The target was a DNA primase/nucleoside triphosphatase C-terminal domain-containing protein from Enterobacterales, with the sequence: MIIRHLLNEFADQNKAKKLLQAQRDSNEALSVKCHSDPLYNFCAYLVSLGEELGMKMGTKNIYPRAPRIYLYHAYLSFMEAYGFERPLTLTKFGDSLPKVMQEYKKDYRKFKTKKGYYYNVNLTDDANEWLPAVPEHLNK

The starting binder was a 113-residue nanobody (VHH): DVQLQASGGGSVQAGGSLRLSCVASQNISRFSLVGWYRQVPGSQRERVALIYRGRTEYAGSVEGRFTISRDNAKNSIYLQMNNLKPEDSAVYYCRAESYFEYWGQGTQVTVSS

Predicted complex (target, then binder):
Amino acid sequence: MIIRHLLNEFADQNKAKKLLQAQRDSNEALSVKCHSDPLYNFCAYLVSLGEELGMKMGTKNIYPRAPRIYLYHAYLSFMEAYGFERPLTLTKFGDSLPKVMQEYKKDYRKFKTKKGYYYNVNLTDDANEWLPAVPEHLNK
Amino acid sequence: DVQLQASGGGSVQAGGSLRLSCVASQNISRFSLVGWYRQVPGSQRERVALIYRGRTEYAGSVEGRFTISRDNAKNSIYLQMNNLKPEDSAVYYCRAESYFEYWGQGTQVTVSS
């Protein structure tokens, strides 16, 4: 029993080591692209989740801007906060996003829900670095 | 770099309970999303439960039976699994994500009839 337990624990440690190395290699490649391509940098702030917690896409014409509700508004806020010029149009943003999310191995899908169409992504807390402040009356 | 260590799997009879644990090498409060996924050989990995900014989601097949929780002070993510069924048998993987995603190496759960 003790010998078999030690062998199982050793095998588990080897699996963890392999997983960690694979994660490091993937993260290094994506980090390089983040420095050179604003869309890759933006997508690093997205997490994949289920249909109930996702975002709507939105359009440039929706006012006021709501980057915590609309994915395209979040993208525009990101570009402005870091001084990136010439954000992608909505059409090009929508067309380009699936390929970038696939490279991150982040699931990216559109859902029909009772409240309309949503995407299975939302922002990490790190996005607070560039998101505009929430008005005080909406903070809770 | 982030390491996730999953544990708590084992063999139980149908109707039994197990509690899975996942310990992170760094402070898990930095992760906007934590969760548990499972995989049966030959199938894709499927979402079981996740926490996003204090909000939870469950797969329909486990809702009401499984409870996900996190303990930031212990750098741990838990999955309490009650009323286990043979179809819950799988390797369970924990996940943590912020800028990049990180996975545990898995822990086997086997539920016999």

Residues are numbered sequentially along each chain, not by an antibody scheme. The site on the target comprised strand residues Leu46 to Ser48, Asn122 and Leu123, the adjoining Leu49 to Leu53 loop, and Thr124 and Asp125. It extended across Tyr104 to Lys106 and onto a helical surface that included Gln23, Asn27 and Leu30.

All structures, and all judgments of whether a change strengthened, weakened or preserved binding, came from computation rather than measurement. Each trial was built on and compared with the best design up to that point, called the parent.

## Trial 1: Y102D

Tyr102 in CDR3, which lightly touched target Gln23 and Asn27, was changed to aspartate. The change was computed to be strongly unfavorable and was dropped. The variant could not be placed reliably on the target. The tyrosine's sparse contacts did not explain so large an effect, although its ring may have supported the shape of CDR3.

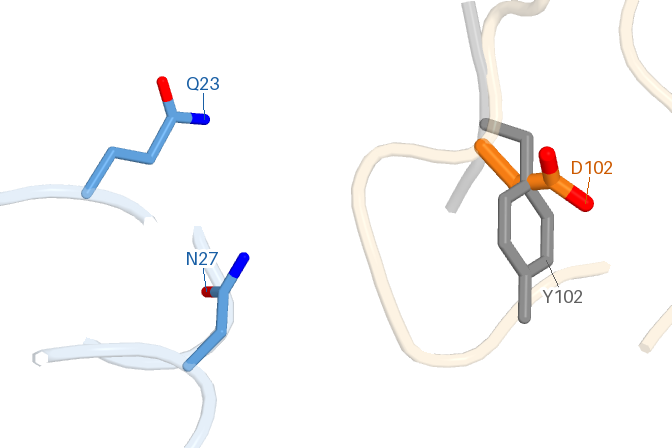
Y102D beside target Gln23 and Asn27, with the old side chain in gray, the new one in orange and target residues in blue. In every panel, a dashed line is a polar contact in that particular model; a bond that most other predictions lack is treated as absent in the text.

## Trial 2: R55D

Arg55 in CDR2 rested against target Leu53, and R55D reversed its charge. The computed effect was neutral, so the parent was retained. Aspartate also lay against Leu53, suggesting that this contact did not depend on a positive charge.

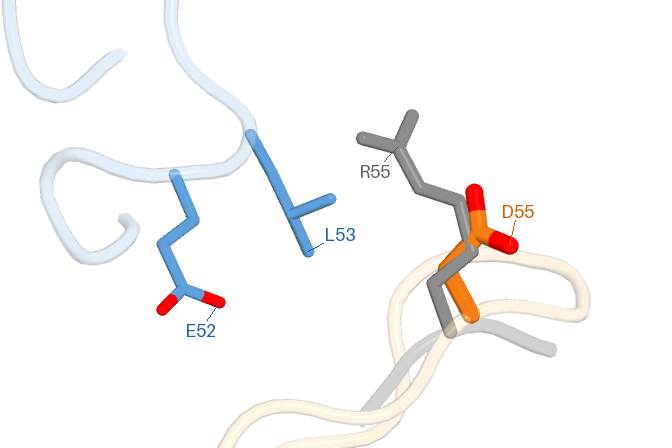
R55D with target Glu52 and Leu53.

## Trial 3: R55Q

The same arginine, next to target Leu53, was replaced with uncharged glutamine. Predicted binding was essentially unchanged, and Arg55 stayed. Glutamine preserved the Leu53 contact, while binder Glu57 gained one with target Glu52. Position 55 appeared to accept positive, negative and neutral side chains alike.

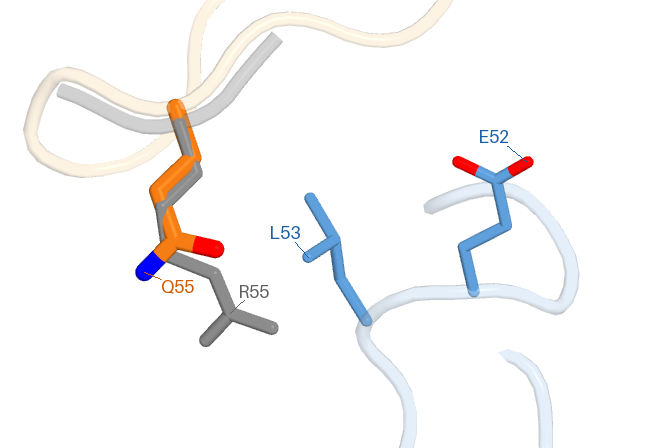
R55Q with target Glu52 and Leu53.

## Trial 4: Y99I

Tyr99 in CDR3 contacted target Cys34, Ala44 and Tyr45 and hydrogen-bonded to Asn41. Its replacement with isoleucine was computed to be neutral and was not carried forward. Ile99 kept the Ala44 contact and formed a hydrogen bond from its backbone to target Lys106, while binder Trp103 lost its backbone bond to target Gln23. Either the gains offset the losses or the ring had contributed little.

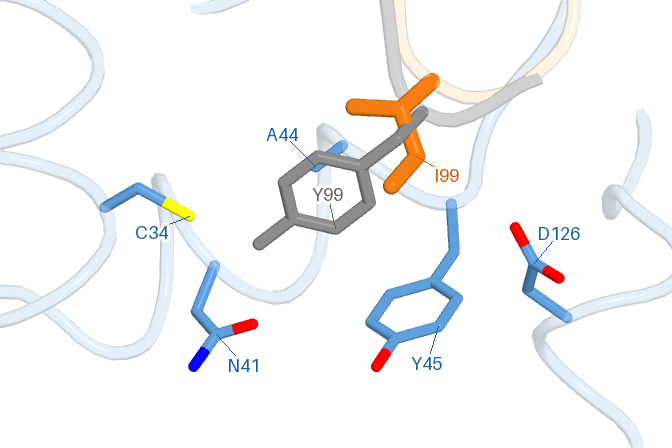
Y99I among target Cys34, Asn41, Ala44, Tyr45 and Asp126.

## Trial 5: Y52I

Tyr52 in CDR2 lay against target Val47, Leu49, Leu53, Asn122 and Leu123, hydrogen-bonding to Asn122 and the Leu123 backbone. Isoleucine in its place was computed to be highly unfavorable, and the parent stood. No dependable model of the complex emerged. A short, branched side chain probably could not span this largely hydrophobic patch as the ring had, and it offered no hydrogen-bonding group.

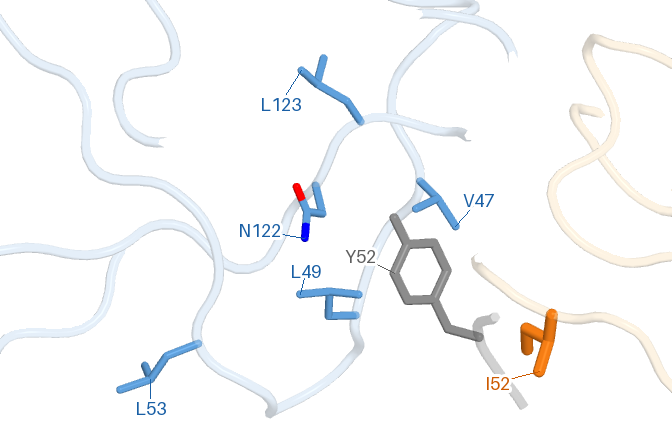
Y52I against target Val47, Leu49, Leu53, Asn122 and Leu123.

## Trial 6: Y52F and E101A

Y52F removed the hydroxyl from Tyr52, which had hydrogen-bonded to target Asn122 and Leu123. E101A shortened a CDR3 glutamate that only grazed target Gln23 and Lys105. Together the changes were computed to be favorable, and the variant became the parent.

Phe52 stayed against target Val47, Leu49, Leu53 and Asn122 without the hydrogen bonds, and Ala101 made no persistent contact. Binder Arg47 gained a contact with target Gly50, as did binder Glu97 with target Lys106. The ring alone appeared tolerable at position 52, but this trial could not assign the gain to either change.

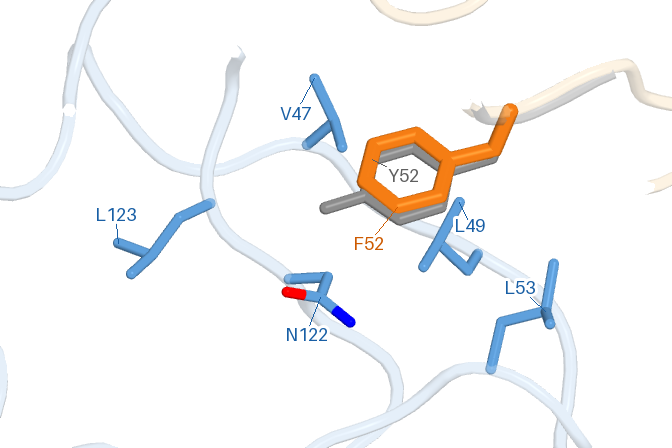
Y52F against target Val47, Leu49, Leu53, Asn122 and Leu123.

## Trial 7: S32R

Ser32 in CDR1, which touched target Thr124 and hydrogen-bonded to the Asp125 backbone, was changed to arginine. The computed result was strongly unfavorable, so serine was kept. The variant's position on the target was uncertain. Although arginine can pair with aspartate, it probably had too little room so close to the target backbone.

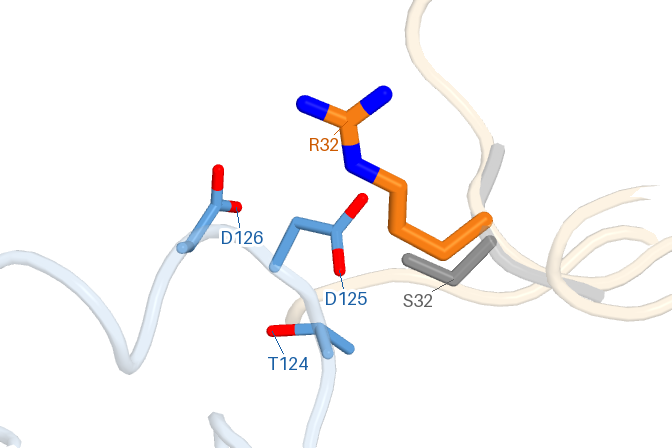
S32R near target Thr124, Asp125 and Asp126.

## Trial 8: R55G

R55G removed the CDR2 side chain that leaned on target Leu53. This was computed to be unfavorable and was not adopted. Gly55 had no lasting contact with the target. Since aspartate and glutamine had both reached Leu53 and been tolerated, the likely cost was the lost packing, perhaps with added loop flexibility.

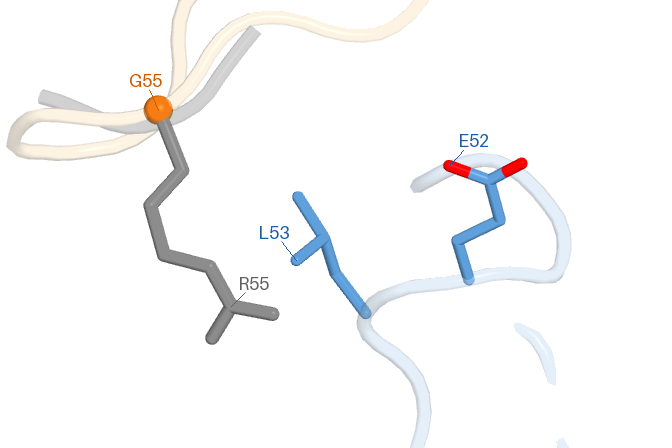
R55G with target Glu52 and Leu53.

## Trial 9: Y99D and F100I

Adjacent aromatic residues in CDR3 were changed to aspartate and isoleucine. In the parent, Tyr99 contacted target Ala44 and Tyr45 and hydrogen-bonded to Asn41, while Phe100 sat against target Asn27, Leu30 and Tyr104. The pair was computed to be highly unfavorable and was discarded. No reliable bound arrangement was found. Lost aromatic packing was a plausible cause, but either position could have been responsible.

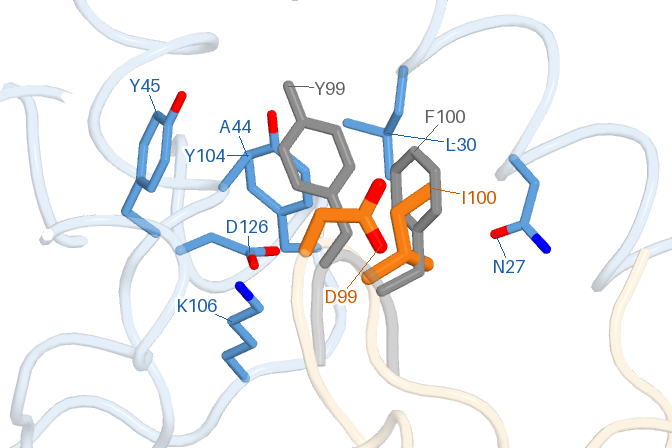
Y99D and F100I with target residues including Asn27, Leu30, Ala44, Tyr45 and Tyr104.

## Trial 10: F52Y

Phe52, in contact with target Val47, Leu49, Leu53 and Asn122, was returned to tyrosine. The reversal was computed to be favorable and gave a new parent. Tyr52 kept that packing and recovered its hydrogen bonds to Asn122 and the Leu123 backbone, the likely source of the gain. The backbone of binder Ser98 also bonded to target Lys106.

This design differed from the start only by E101A, which isolated that change as beneficial in the predictions. The faint contacts of binder Glu101 did not reveal why.

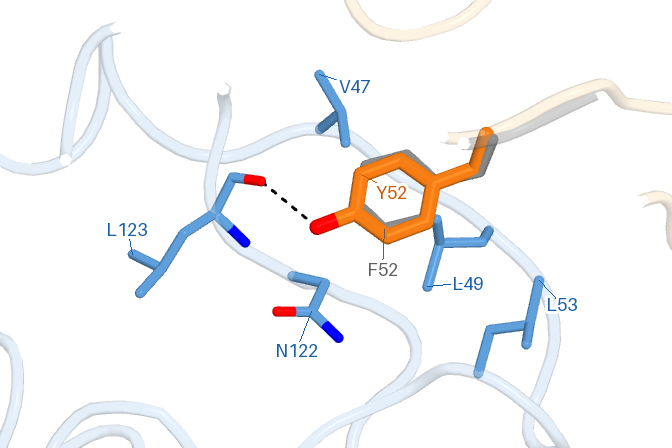
F52Y against target Val47, Leu49, Leu53, Asn122 and Leu123.

## Trial 11: E97L and F100S

In CDR3, Glu97 became leucine and Phe100 became serine. The glutamate had touched target Val47 and hydrogen-bonded to the Ser48 backbone, and the phenylalanine had met target Asn27, Leu30 and Tyr104. Computation rated the combination strongly unfavorable, leaving the parent in place. The complex could not be modelled with confidence. Leucine cannot make a side-chain hydrogen bond and serine has little nonpolar surface, so either loss may have mattered.

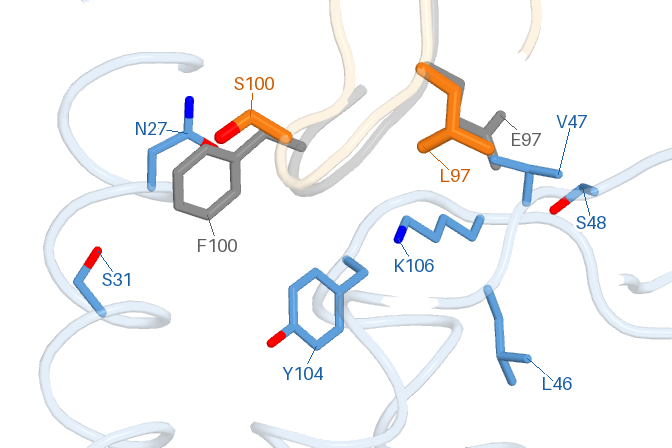
E97L and F100S, overlaid on the parent's pose, with target residues including Asn27, Val47, Ser48 and Tyr104.

## Trial 12: Y99D

Tyr99 now contacted target Ala44 and bonded through its backbone to target Lys106. Changing it alone to aspartate was computed to be favorable, and Y99D joined E101A in the parent. Asp99 retained the backbone bond but lost the Ala44 contact, so the contacts did not account for the gain. A negative charge near Lys106 may have helped, although no salt bridge was seen. The result pointed toward F100I as the liability in trial 9, albeit on a different parent.

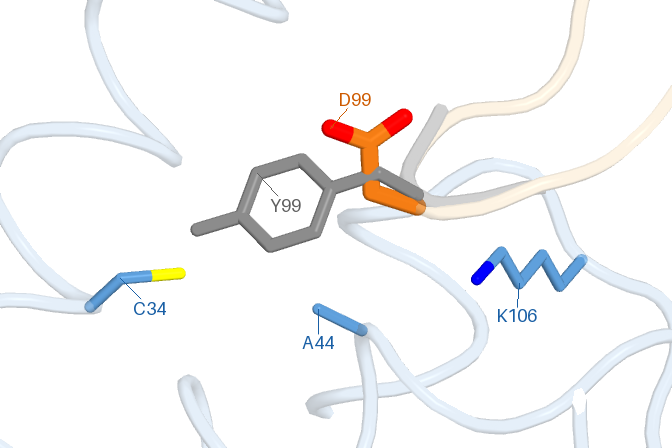
Y99D near target Cys34, Ala44 and Lys106.

## Trial 13: R53S

Arg53 in CDR2 hydrogen-bonded to the backbones of target Leu123 and Thr124 and lay against Asp125, forming a salt bridge with it. Shortening it to serine was computed to be highly unfavorable, and arginine was retained. Ser53 scarcely reached Asp125, and binder Tyr52 lost its hydrogen bond to target Asn122. Arginine's length, charge and hydrogen-bond donors probably secured this part of the interface and helped position the neighboring ring.

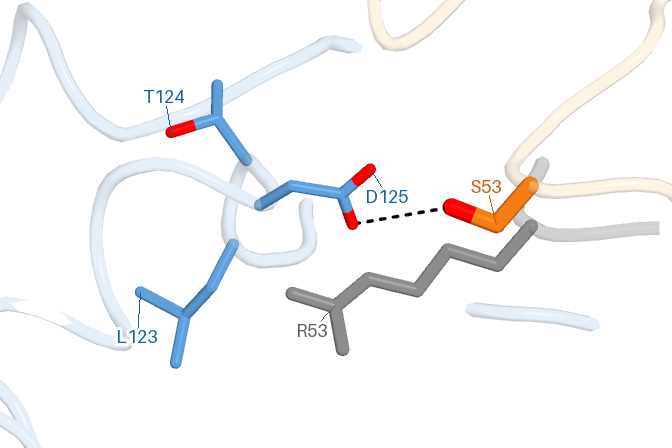
R53S beside target Leu123, Thr124 and Asp125.

## Trial 14: S32R

S32R was applied to the updated parent, in which Ser32 still touched target Thr124 and bonded to the Asp125 backbone. It was again computed to be strongly unfavorable and was dropped. As before, no trustworthy placement resulted, consistent with local crowding that the changes at binder positions 52 and 99 had not relieved.

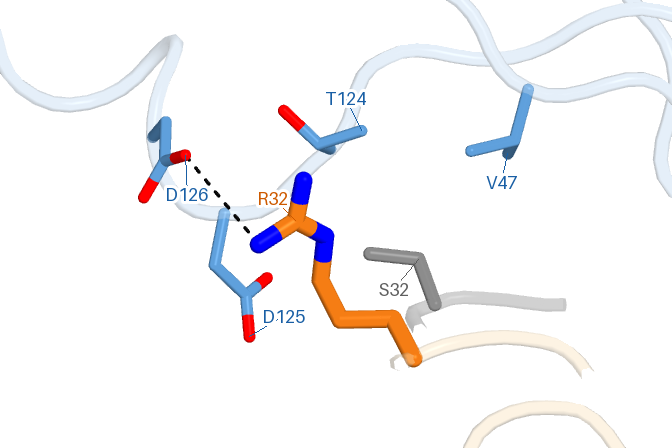
S32R near target Val47, Thr124, Asp125 and Asp126.

## Trial 15: Y52R

Arginine replaced Tyr52, which covered target Val47, Leu49 and Leu53 and both contacted and hydrogen-bonded to Asn122 and Leu123. The computed effect was highly unfavorable, and the parent was unchanged. The binding mode was left unresolved. Arginine can donate hydrogen bonds, but a flexible, charged chain probably suited the hydrophobic patch poorly. Of the residues tried here, only aromatic ones were tolerated.

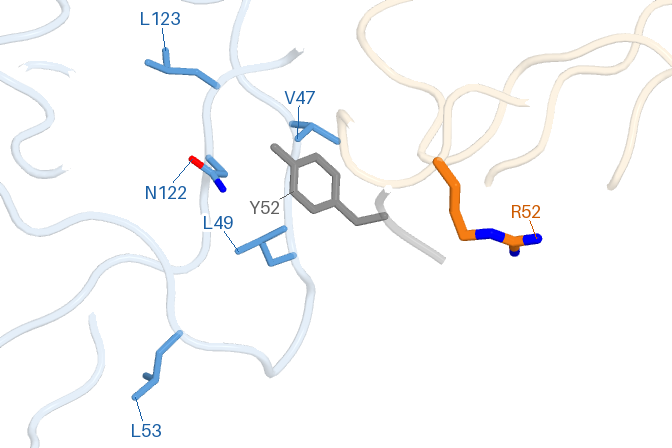
Y52R against target Val47, Leu49, Leu53, Asn122 and Leu123.

## Trial 16: F100I

Phe100, which nestled against the target's helical residues Asn27, Leu30 and Tyr104, was changed on its own to isoleucine. This was computed to be strongly unfavorable, so phenylalanine stayed. No well-defined complex was predicted. Hydrophobicity alone seemed insufficient, and the reach and flat face of the ring probably mattered. This change could by itself have explained trial 9.

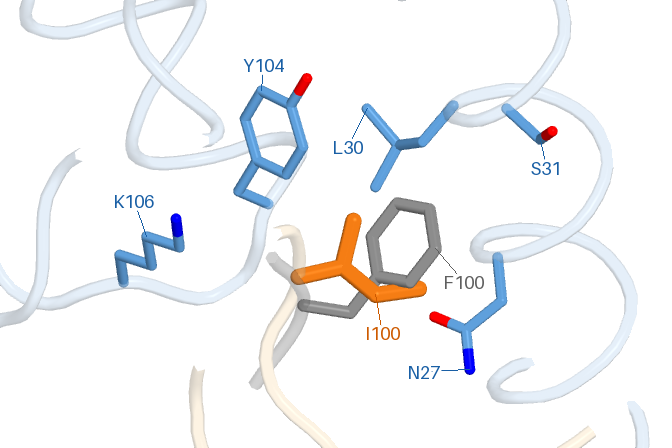
F100I among target Asn27, Leu30, Ser31, Tyr104 and Lys106.

## Trial 17: E97Y

Glu97 lay along target Val47 and Ser48 and hydrogen-bonded to the Ser48 backbone. Tyrosine at this position was computed to be highly unfavorable and was not kept. The variant could not be positioned with any certainty. The bulky ring probably fitted poorly against the strand and could not reproduce the carboxylate's hydrogen bond.

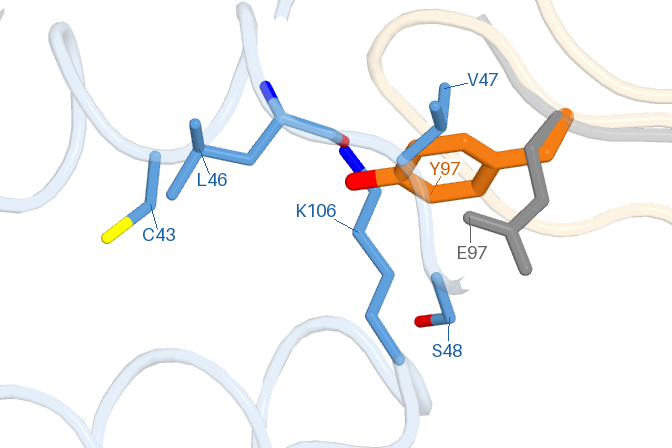
E97Y, overlaid on the parent's pose, with target Cys43, Leu46, Val47, Ser48 and Lys106.

## Trial 18: S32R and F100I

S32R replaced the serine next to target Thr124 and Asp125, and F100I replaced the ring on target Asn27, Leu30 and Tyr104. The combination was computed to be strongly unfavorable, and the parent was retained. It yielded no reliable structure of the complex. Each change had been unfavorable alone, and neither appeared to compensate for the other.

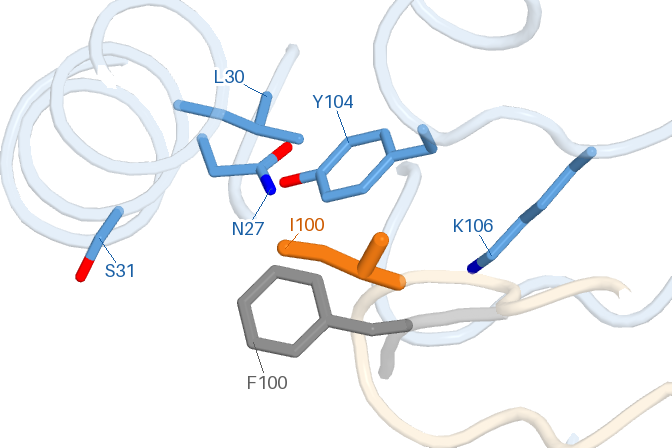
F100I with target Asn27, Leu30, Ser31, Tyr104 and Lys106.

## The resulting design

The best design was that of trial 12, carrying Y99D and E101A: DVQLQASGGGSVQAGGSLRLSCVASQNISRFSLVGWYRQVPGSQRERVALIYRGRTEYAGSVEGRFTISRDNAKNSIYLQMNNLKPEDSAVYYCRAESDFAYWGQGTQVTVSS

It was computed to be far more favorable than the start, and its interface was predicted with moderate confidence.

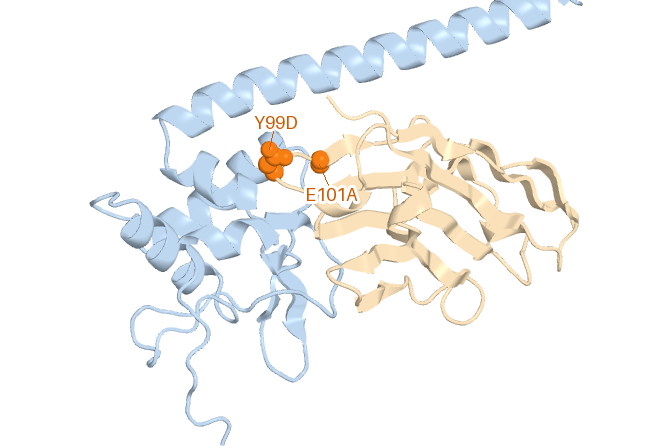
The whole final complex, with the target in pale blue, the binder in pale orange and the side chains changed by Y99D and E101A as orange spheres.

## What the predictions favored

On the strand side of the site, the predictions favored an aromatic ring at binder position 52, preferably tyrosine, to cover target Val47, Leu49 and Leu53 and hydrogen-bond to Asn122 and Leu123. They also favored a long, positive arginine at 53 to pair with target Asp125, a small serine at 32 beside target Thr124, and glutamate at 97 to bond to the target's Ser48 backbone. On the helical side, they favored phenylalanine at 100 against target Asn27, Leu30 and Tyr104, and tyrosine over aspartate at 102 despite its light contacts.

Binder position 55 appeared to need only a side chain that reached target Leu53, whatever its charge. The predicted gains came from aspartate at 99 and alanine at 101, neither of which added packing of its own. The changes to avoid were loss of the ring at 52, 100 or 102, a bulky replacement at 32 or 97, shortening of Arg53, and glycine at 55.